Interviewer: How does a binder grip a helical surface made largely of small alanines and threonines, with few deep handholds? The target is a DUF6471 domain-containing protein from Burkholderiaceae.

Its sequence is MSEVDSVWQSLASRVIRVALARKDKTYAELIEELAESGSPESVRALTNRISRGTMRLSLLLQVISVTGATAPALWQAAIHASGDWDDRASAVVAAELARQPWVTPAELTRRLGQMGTDISQRTLTGHLTSGSVALSLFLQCIAALGSSSLEHYLDFADLHAAANFDREPLEGNESA

Our first template, a 69-residue minibinder, is SSAKITIYLKDDKLVVELRSGDNRKSVRFPADSTVEAEIRAPEGGEIAFAVIKVDGVETYAIVPLEEEQ

Folding the sequences together gives this model.
């Protein structure tokens, strides 16, 4: 796991933990609510995934839905649509991309590369259109797009710092 | 660079399907929903969107845009 991946996975973990904390939910309560909604998981598996920040965007959407957490306004229709959670995740991605039609997958791929993430345009497009996308990769896209949708979960400064993690210390030290 | 939307009823649901070649995405709504849908395919993009309005609220579907060959 690269240091860049670790930073974004840590932020992904934080987003889930903030969503739960805002609704005073424990992992055990989340497990119960997920099971009642048809998505049972073991406590150990879920806790490990959240701690490592390795979950998919779809888990965040499920958490918002089952706990009654406040969803970003832009995502509301997608979360409440019918369909599996990957389809709803792809609708969230589509909503974010529709807000910035000049940012093509090629341009988004270039921006992710500047942030230290080596992903092909083909692979990125596949993740975004299918909705089978890691929450950590989605957060990188949010930062690259400059989206404010997650303002209730993360400070924009934290996203900005993560986006510059790999690039800045040596260049900043070279100032005249 | 073509995409189309098909709207139809199946299994008591109103289905909005976005398609570009073999790439398909469907969104389902209650059969009595009022739905408006339009395609957006940004210039030079490799994706197409269906912008779907259901009872005044927007949602989206997205597929990879397949070349016309």
């Amino acid at each position: 796991m690269s240091e860049v991946d670790s930073v974004w996975q840590s932020l992904a973990s934080r987003v889930i933990r903030v969503a739960l904390a805002r609704k005073d939910k424990t992992y055990a309560e989340l497990i119960e609510e997920l099971a009642e909604s048809g998505s049972p998981e073991s406590v150990r598996a879920l806790t490990n995934r959240i701690s490592r920040g390795t979950m998919r965007l779809s888990l965040l959407l499920q958490v918002i839905s089952v706990t009654g957490a406040t969803a970003p306004a832009l995502w509301q229709a997608a979360i409440h649509a019918s369909g599996d959670w990957d389809d709803r995740a792809s609708a969230v991605v589509a909503a974010e991309l529709a807000r910035q039609p000049w940012v093509t997958p090629a341009e988004l791929t270039r921006r992710l590369g500047q942030m230290g993430t080596d992903i092909s345009q083909r692979t990125l497009t596949g993740h975004l259109t299918s909705g089978s996308v890691a929450l950590s990769l989605f957060l990188q896209c949010i930062a690259a797009l400059g989206s404010s949708s997650l303002e209730h979960y993360l400070d924009f400064a934290d996203l900005h710092a993560a986006a510059n993690f790999d690039r800045e210390p040596l260049e900043g030290n070279e100032s005249a | 660079s073509s995409a189309k939307i098909t709207i139809y009823l199946k299994d008591d649901k109103l289905v909005v399907e976005l398609r570009s070649g073999d790439n398909r995405k469907s969104v389902r709504f209650p059969a009595d929903s009022t739905v408006e849908a339009e395609i957006r395919a940004p210039e030079g993009g490799e994706i197409a969107f269906a912008v779907i309005k259901v009872d005044g609220v927007e949602t989206y579907a997205i597929v990879p845009l397949e070349e016309e060959q």

Designer: It needs close-fitting nonpolar side chains and well-placed hydrogen bonds. Every structure and binding outcome here is computed from modelled complexes, with nothing measured.

Interviewer: Take alanine in place of the binder's Lys25, a strand residue that salt-bridges to target Asp87 and hydrogen-bonds to the Thr129 backbone. Does that push affinity up or down?

Designer: Down, in the prediction. No reliable pose emerges, probably because a methyl group can supply neither polar interaction.

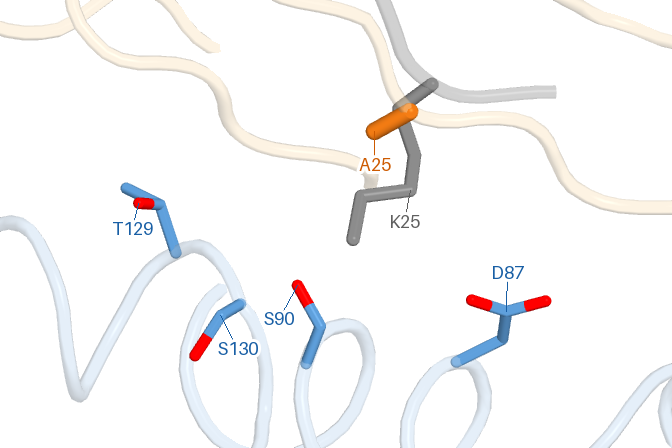
Alanine in place of Lys25, with the old side chain gray, the new one orange, and target residues including Asp87 and Thr129 blue. Here and below, any dashes link polar atoms that lie close in one sampled model; a bond that most other predictions lack is treated as absent in the text.

Interviewer: Try valine in place of loop residue Gly44 and methionine in place of strand residue Glu58. The originals graze target Thr104 and Ala77, respectively. Will this candidate bind worse?

Designer: Yes, it is predicted to, and its placement is uncertain. Such faint contacts don't explain the loss, and neither edit can be singled out.

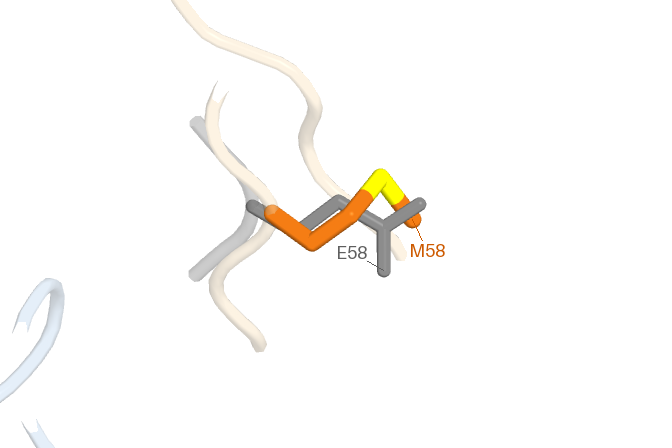
Methionine in place of Glu58, with no target residue near enough to draw.

Interviewer: Consider glutamine in place of Arg28 and leucine in place of Tyr60, both on strands. Arg28 makes a backbone hydrogen bond with target Ser82, while Tyr60 covers target Ala94, Ala95 and Ala98. Stronger or weaker than the template?

Designer: A weaker binder is predicted, with no dependable pose. Losing the ring may matter, though this pair cannot assign blame.

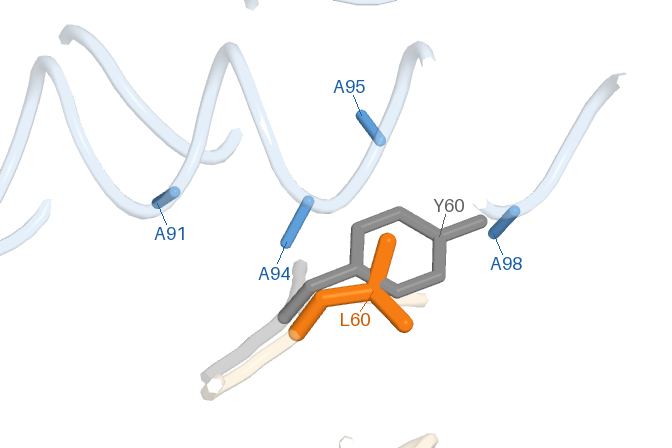
Leucine in place of Tyr60, beside target Ala91, Ala94, Ala95 and Ala98.

Interviewer: Would leucine in place of Tyr60 alone, over those same alanines, count as affinity maturation?

Designer: No, it sharply erodes predicted affinity, and the complex is unresolved. Alanines leave a shallow surface that a broad ring probably covers better than a branched chain.

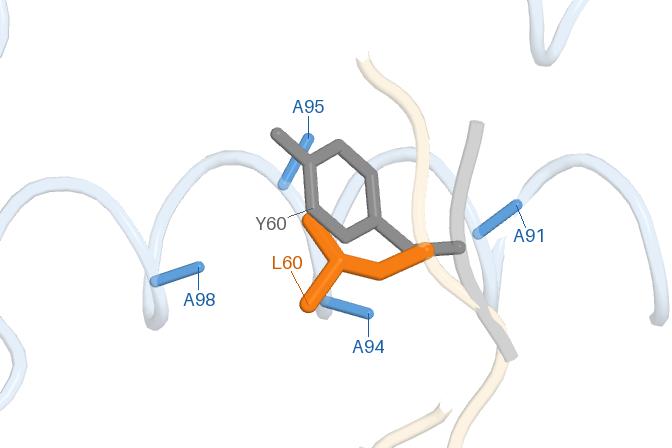
Leucine in place of Tyr60, facing target Ala94, Ala95 and Ala98.

Interviewer: Does isoleucine in place of Tyr60, at that alanine patch, strengthen binding?

Designer: No, predicted binding gets much weaker, again without a trustworthy pose. Isoleucine generally suits strands, so greasiness and strand preference together seem insufficient here.

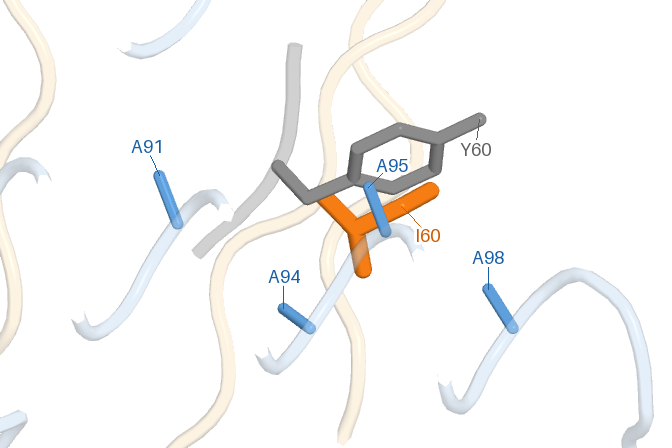
Isoleucine in place of Tyr60, near target Ala94, Ala95 and Ala98.

Interviewer: On the neighbouring binder strand, Ile47 rests against target Pro105, and Phe49 against Ala94 and Leu97. Which way does affinity move with leucine in place of Ile47 and proline in place of Phe49?

Designer: Far down, by prediction, with no convincing arrangement. Proline lacks the backbone NH used in strand pairing, making it a suspect, but the edits aren't separated.

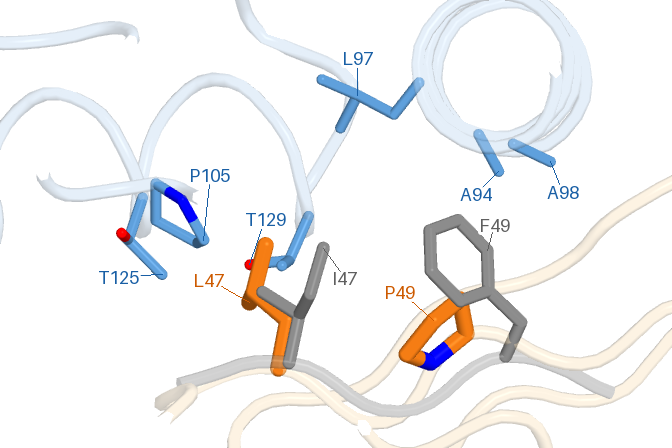
Leucine in place of Ile47 and proline in place of Phe49, near target Ala94, Leu97 and Pro105.

Interviewer: Is a candidate with aspartate in place of Ile47, next to target Pro105, going to bind worse?

Designer: Yes, far worse in the model, which cannot place it reliably. Burying a carboxylate against a nonpolar ring likely costs hydration and returns little.

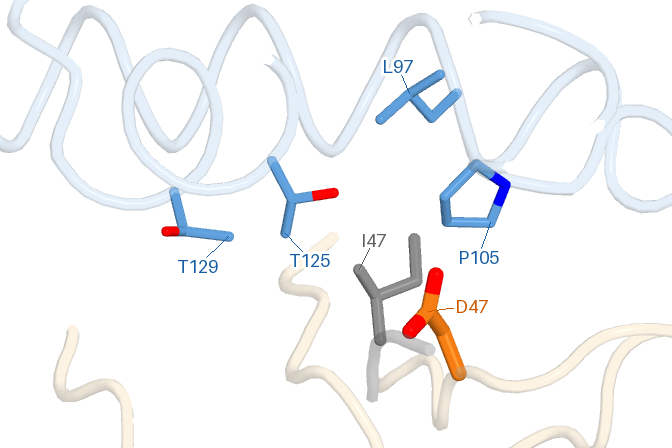
Aspartate in place of Ile47, with target Leu97, Pro105, Thr125 and Thr129.

Interviewer: In the binder's loop, Gly45 has no steady contact and Glu46 hydrogen-bonds to target Gln121. With serine in place of Gly45 and aspartate in place of Glu46, is the binder stronger or weaker?

Designer: Stronger, the prediction says, and this becomes the template. Ser45 brushes target Thr104 and Pro105. Asp46 keeps the Gln121 bond, adds one to Thr125, and leans on Pro105 and Thr125. The shorter acid may fit better, or serine may steady the loop; the credit stays with the pair.

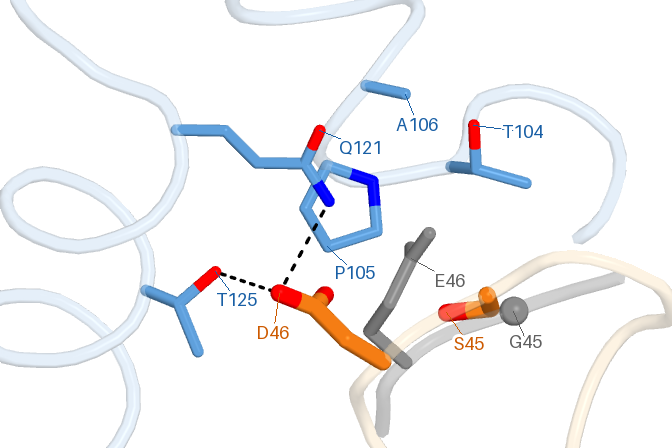
Serine in place of Gly45 and aspartate in place of Glu46, near target Thr104, Pro105, Gln121 and Thr125.

Interviewer: Would leucine in place of Phe49, which lies against target Ala94 and Leu97, mature affinity?

Designer: No, predicted affinity stays about flat, so the template stands. Leu49 meets target Ala94 and Ala98, while binder Asp46 loses touch with Pro105. It looks like an even trade of nonpolar contacts.

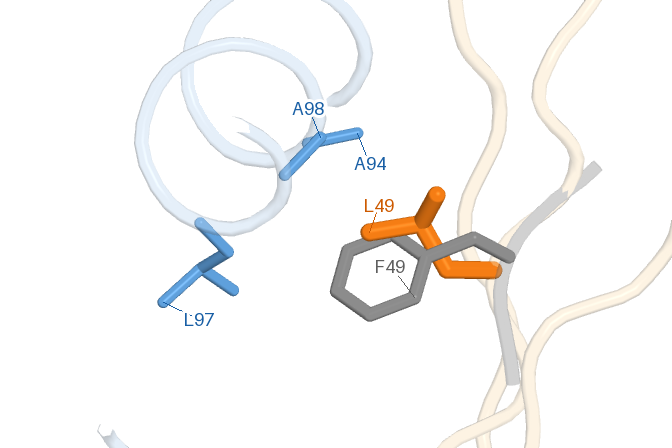
Leucine in place of Phe49, beside target Ala94, Leu97 and Ala98.

Interviewer: The binder's strand residue Pro64 sits against target Thr125 and Thr129. Does alanine in place of Pro64 strengthen binding?

Designer: No, on this template modelled binding becomes much weaker, and the pose is uncertain. The ring may provide contact or rigidity that this particular design relies on.

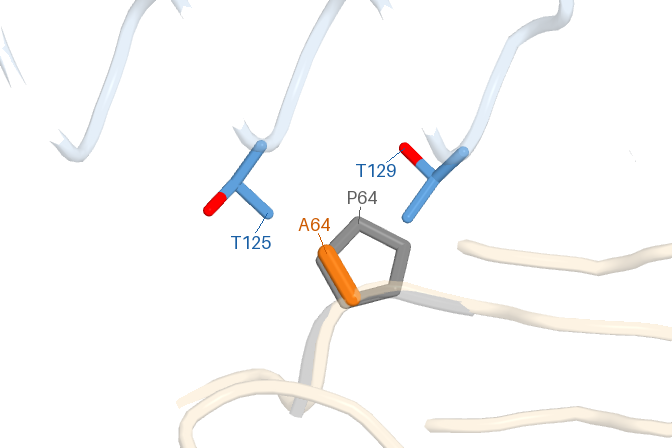
Alanine in place of Pro64, near target Thr125 and Thr129.

Interviewer: Combine tyrosine in place of Ile47, which touches target Pro105, with leucine in place of Phe49, which touches Ala94 and Leu97. Up or down?

Designer: Predicted affinity goes up, and both edits enter the template. Tyr47 spans target Leu97, Pro105 and Thr125, while Leu49 meets Ala94 and Ala98. Since that leucine alone is neutral, tyrosine's wider reach probably drives the gain, though the two may cooperate.

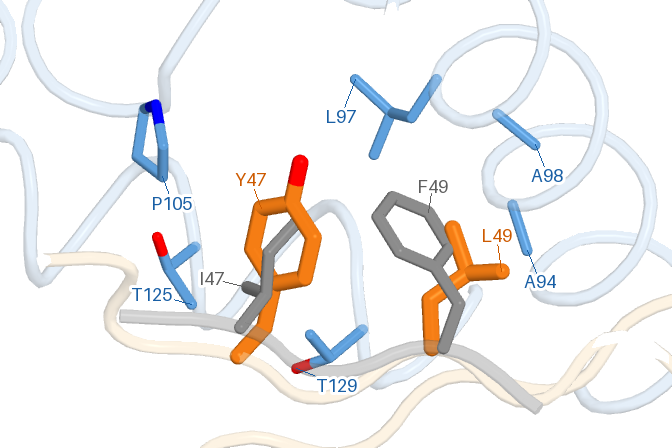
Tyrosine in place of Ile47 and leucine in place of Phe49, among target Ala94, Leu97, Ala98, Pro105 and Thr125.

Interviewer: Binder Lys25 now touches target Asp87 and hydrogen-bonds to Ser90 and the Thr129 backbone; Leu49 rests on Ala94 and Ala98. Will tyrosine in place of Lys25, with proline in place of Leu49, bind worse?

Designer: Yes, much worse by prediction, with no credible pose. Either the lost amine or a disrupted strand could be responsible.

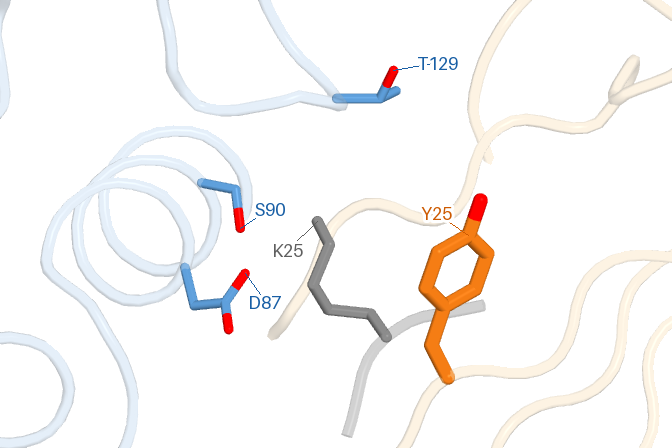
Tyrosine in place of Lys25, laid onto the earlier design's pose near target Asp87, Ser90 and Thr129.

Interviewer: What about isoleucine in place of Ala61 and serine in place of Ile62? On that binder strand, Ala61 skims target Ala94, and Ile62 nestles against Ser90, Ala94 and Thr129. Stronger or weaker?

Designer: Far weaker, as modelled, and its position is unclear. Serine may give up useful nonpolar bulk, or the new isoleucine may crowd its neighbours.

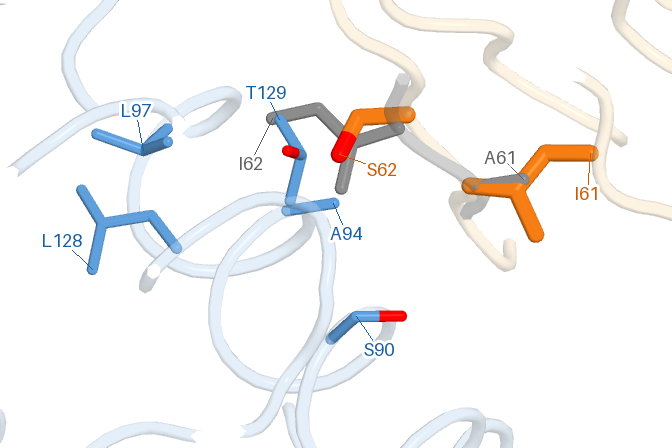
Isoleucine in place of Ala61 and serine in place of Ile62, near target Ser90, Ala94 and Thr129.

Interviewer: Is glutamine in place of Val63, a strand residue only just reaching target Thr129, a maturing edit?

Designer: No, computed affinity erodes badly, and no firm pose appears. That light contact hardly explains it; perhaps valine supports the binder's own sheet.

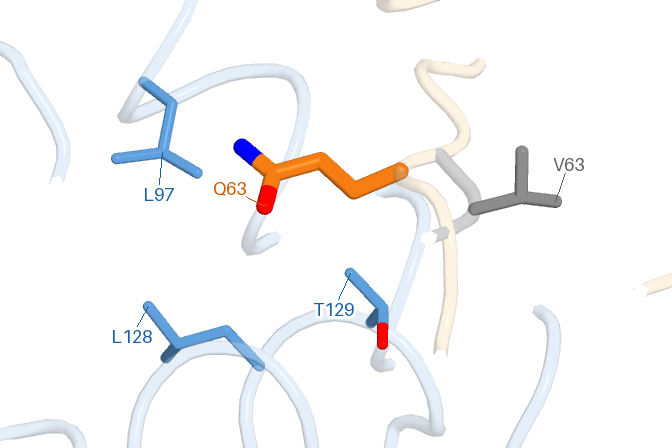
Glutamine in place of Val63, laid onto the earlier design's pose near target Leu97, Leu128 and Thr129.

Interviewer: In the current template, Pro64 rests against target Thr129. Does alanine in place of Pro64 strengthen binding here?

Designer: Yes, it strengthens predicted binding and is kept. Ala64 retains the Thr129 contact. This template differs from the one where the edit is harmful by Tyr47 and Leu49. With Tyr47 covering target Thr125, the proline may be dispensable, though the contacts don't explain an actual gain.

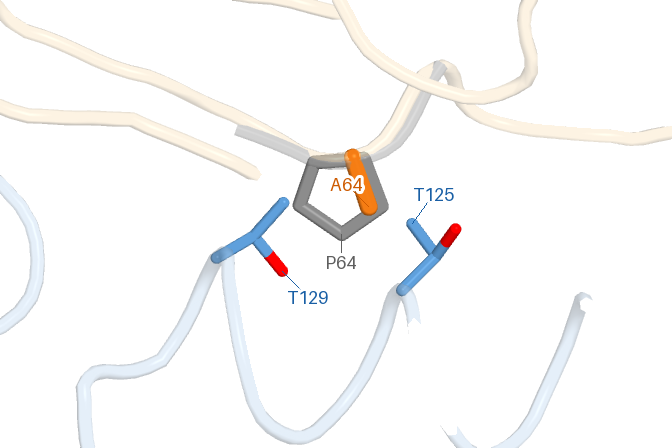
Alanine in place of Pro64, beside target Thr125 and Thr129.

Interviewer: Which design comes out best overall?

Designer: That candidate, carrying Ser45, Asp46, Tyr47, Leu49 and Ala64. It is predicted to bind far better than the starting design, with a confidently modelled interface.

Its sequence is SSAKITIYLKDDKLVVELRSGDNRKSVRFPADSTVEAEIRAPEGSDYALAVIKVDGVETYAIVALEEEQ

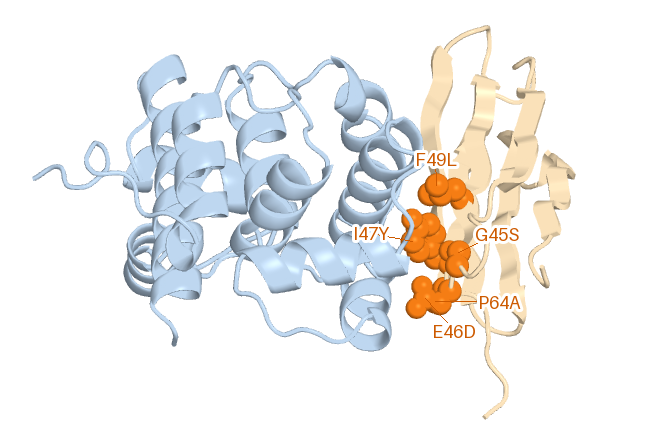
The whole final complex, with the target pale blue, the binder pale orange, and side chains that differ from the start as orange spheres.

Interviewer: So what does this target want from a binder?

Designer: The predictions favor broad rings over its shallow surfaces: binder Tyr60 across target Ala94, Ala95 and Ala98, and Tyr47 across Leu97, Pro105 and Thr125. Nonpolar side chains complete the patch, with leucine or phenylalanine at binder position 49 and Ile62 against target Ser90, Ala94 and Thr129.

Around it, they favor binder Lys25 bonding to the target's Thr129 backbone, and Asp46, paired with Ser45, bonding to Gln121 and Thr125. Alanine at binder position 64 is favored only with Tyr47 and Leu49 present.

On the binder, they argue against leucine or isoleucine at 60, aspartate at 47, alanine at 25 and glutamine at 63. Proline at 49 and serine at 62 also look risky, although each appears only alongside another edit.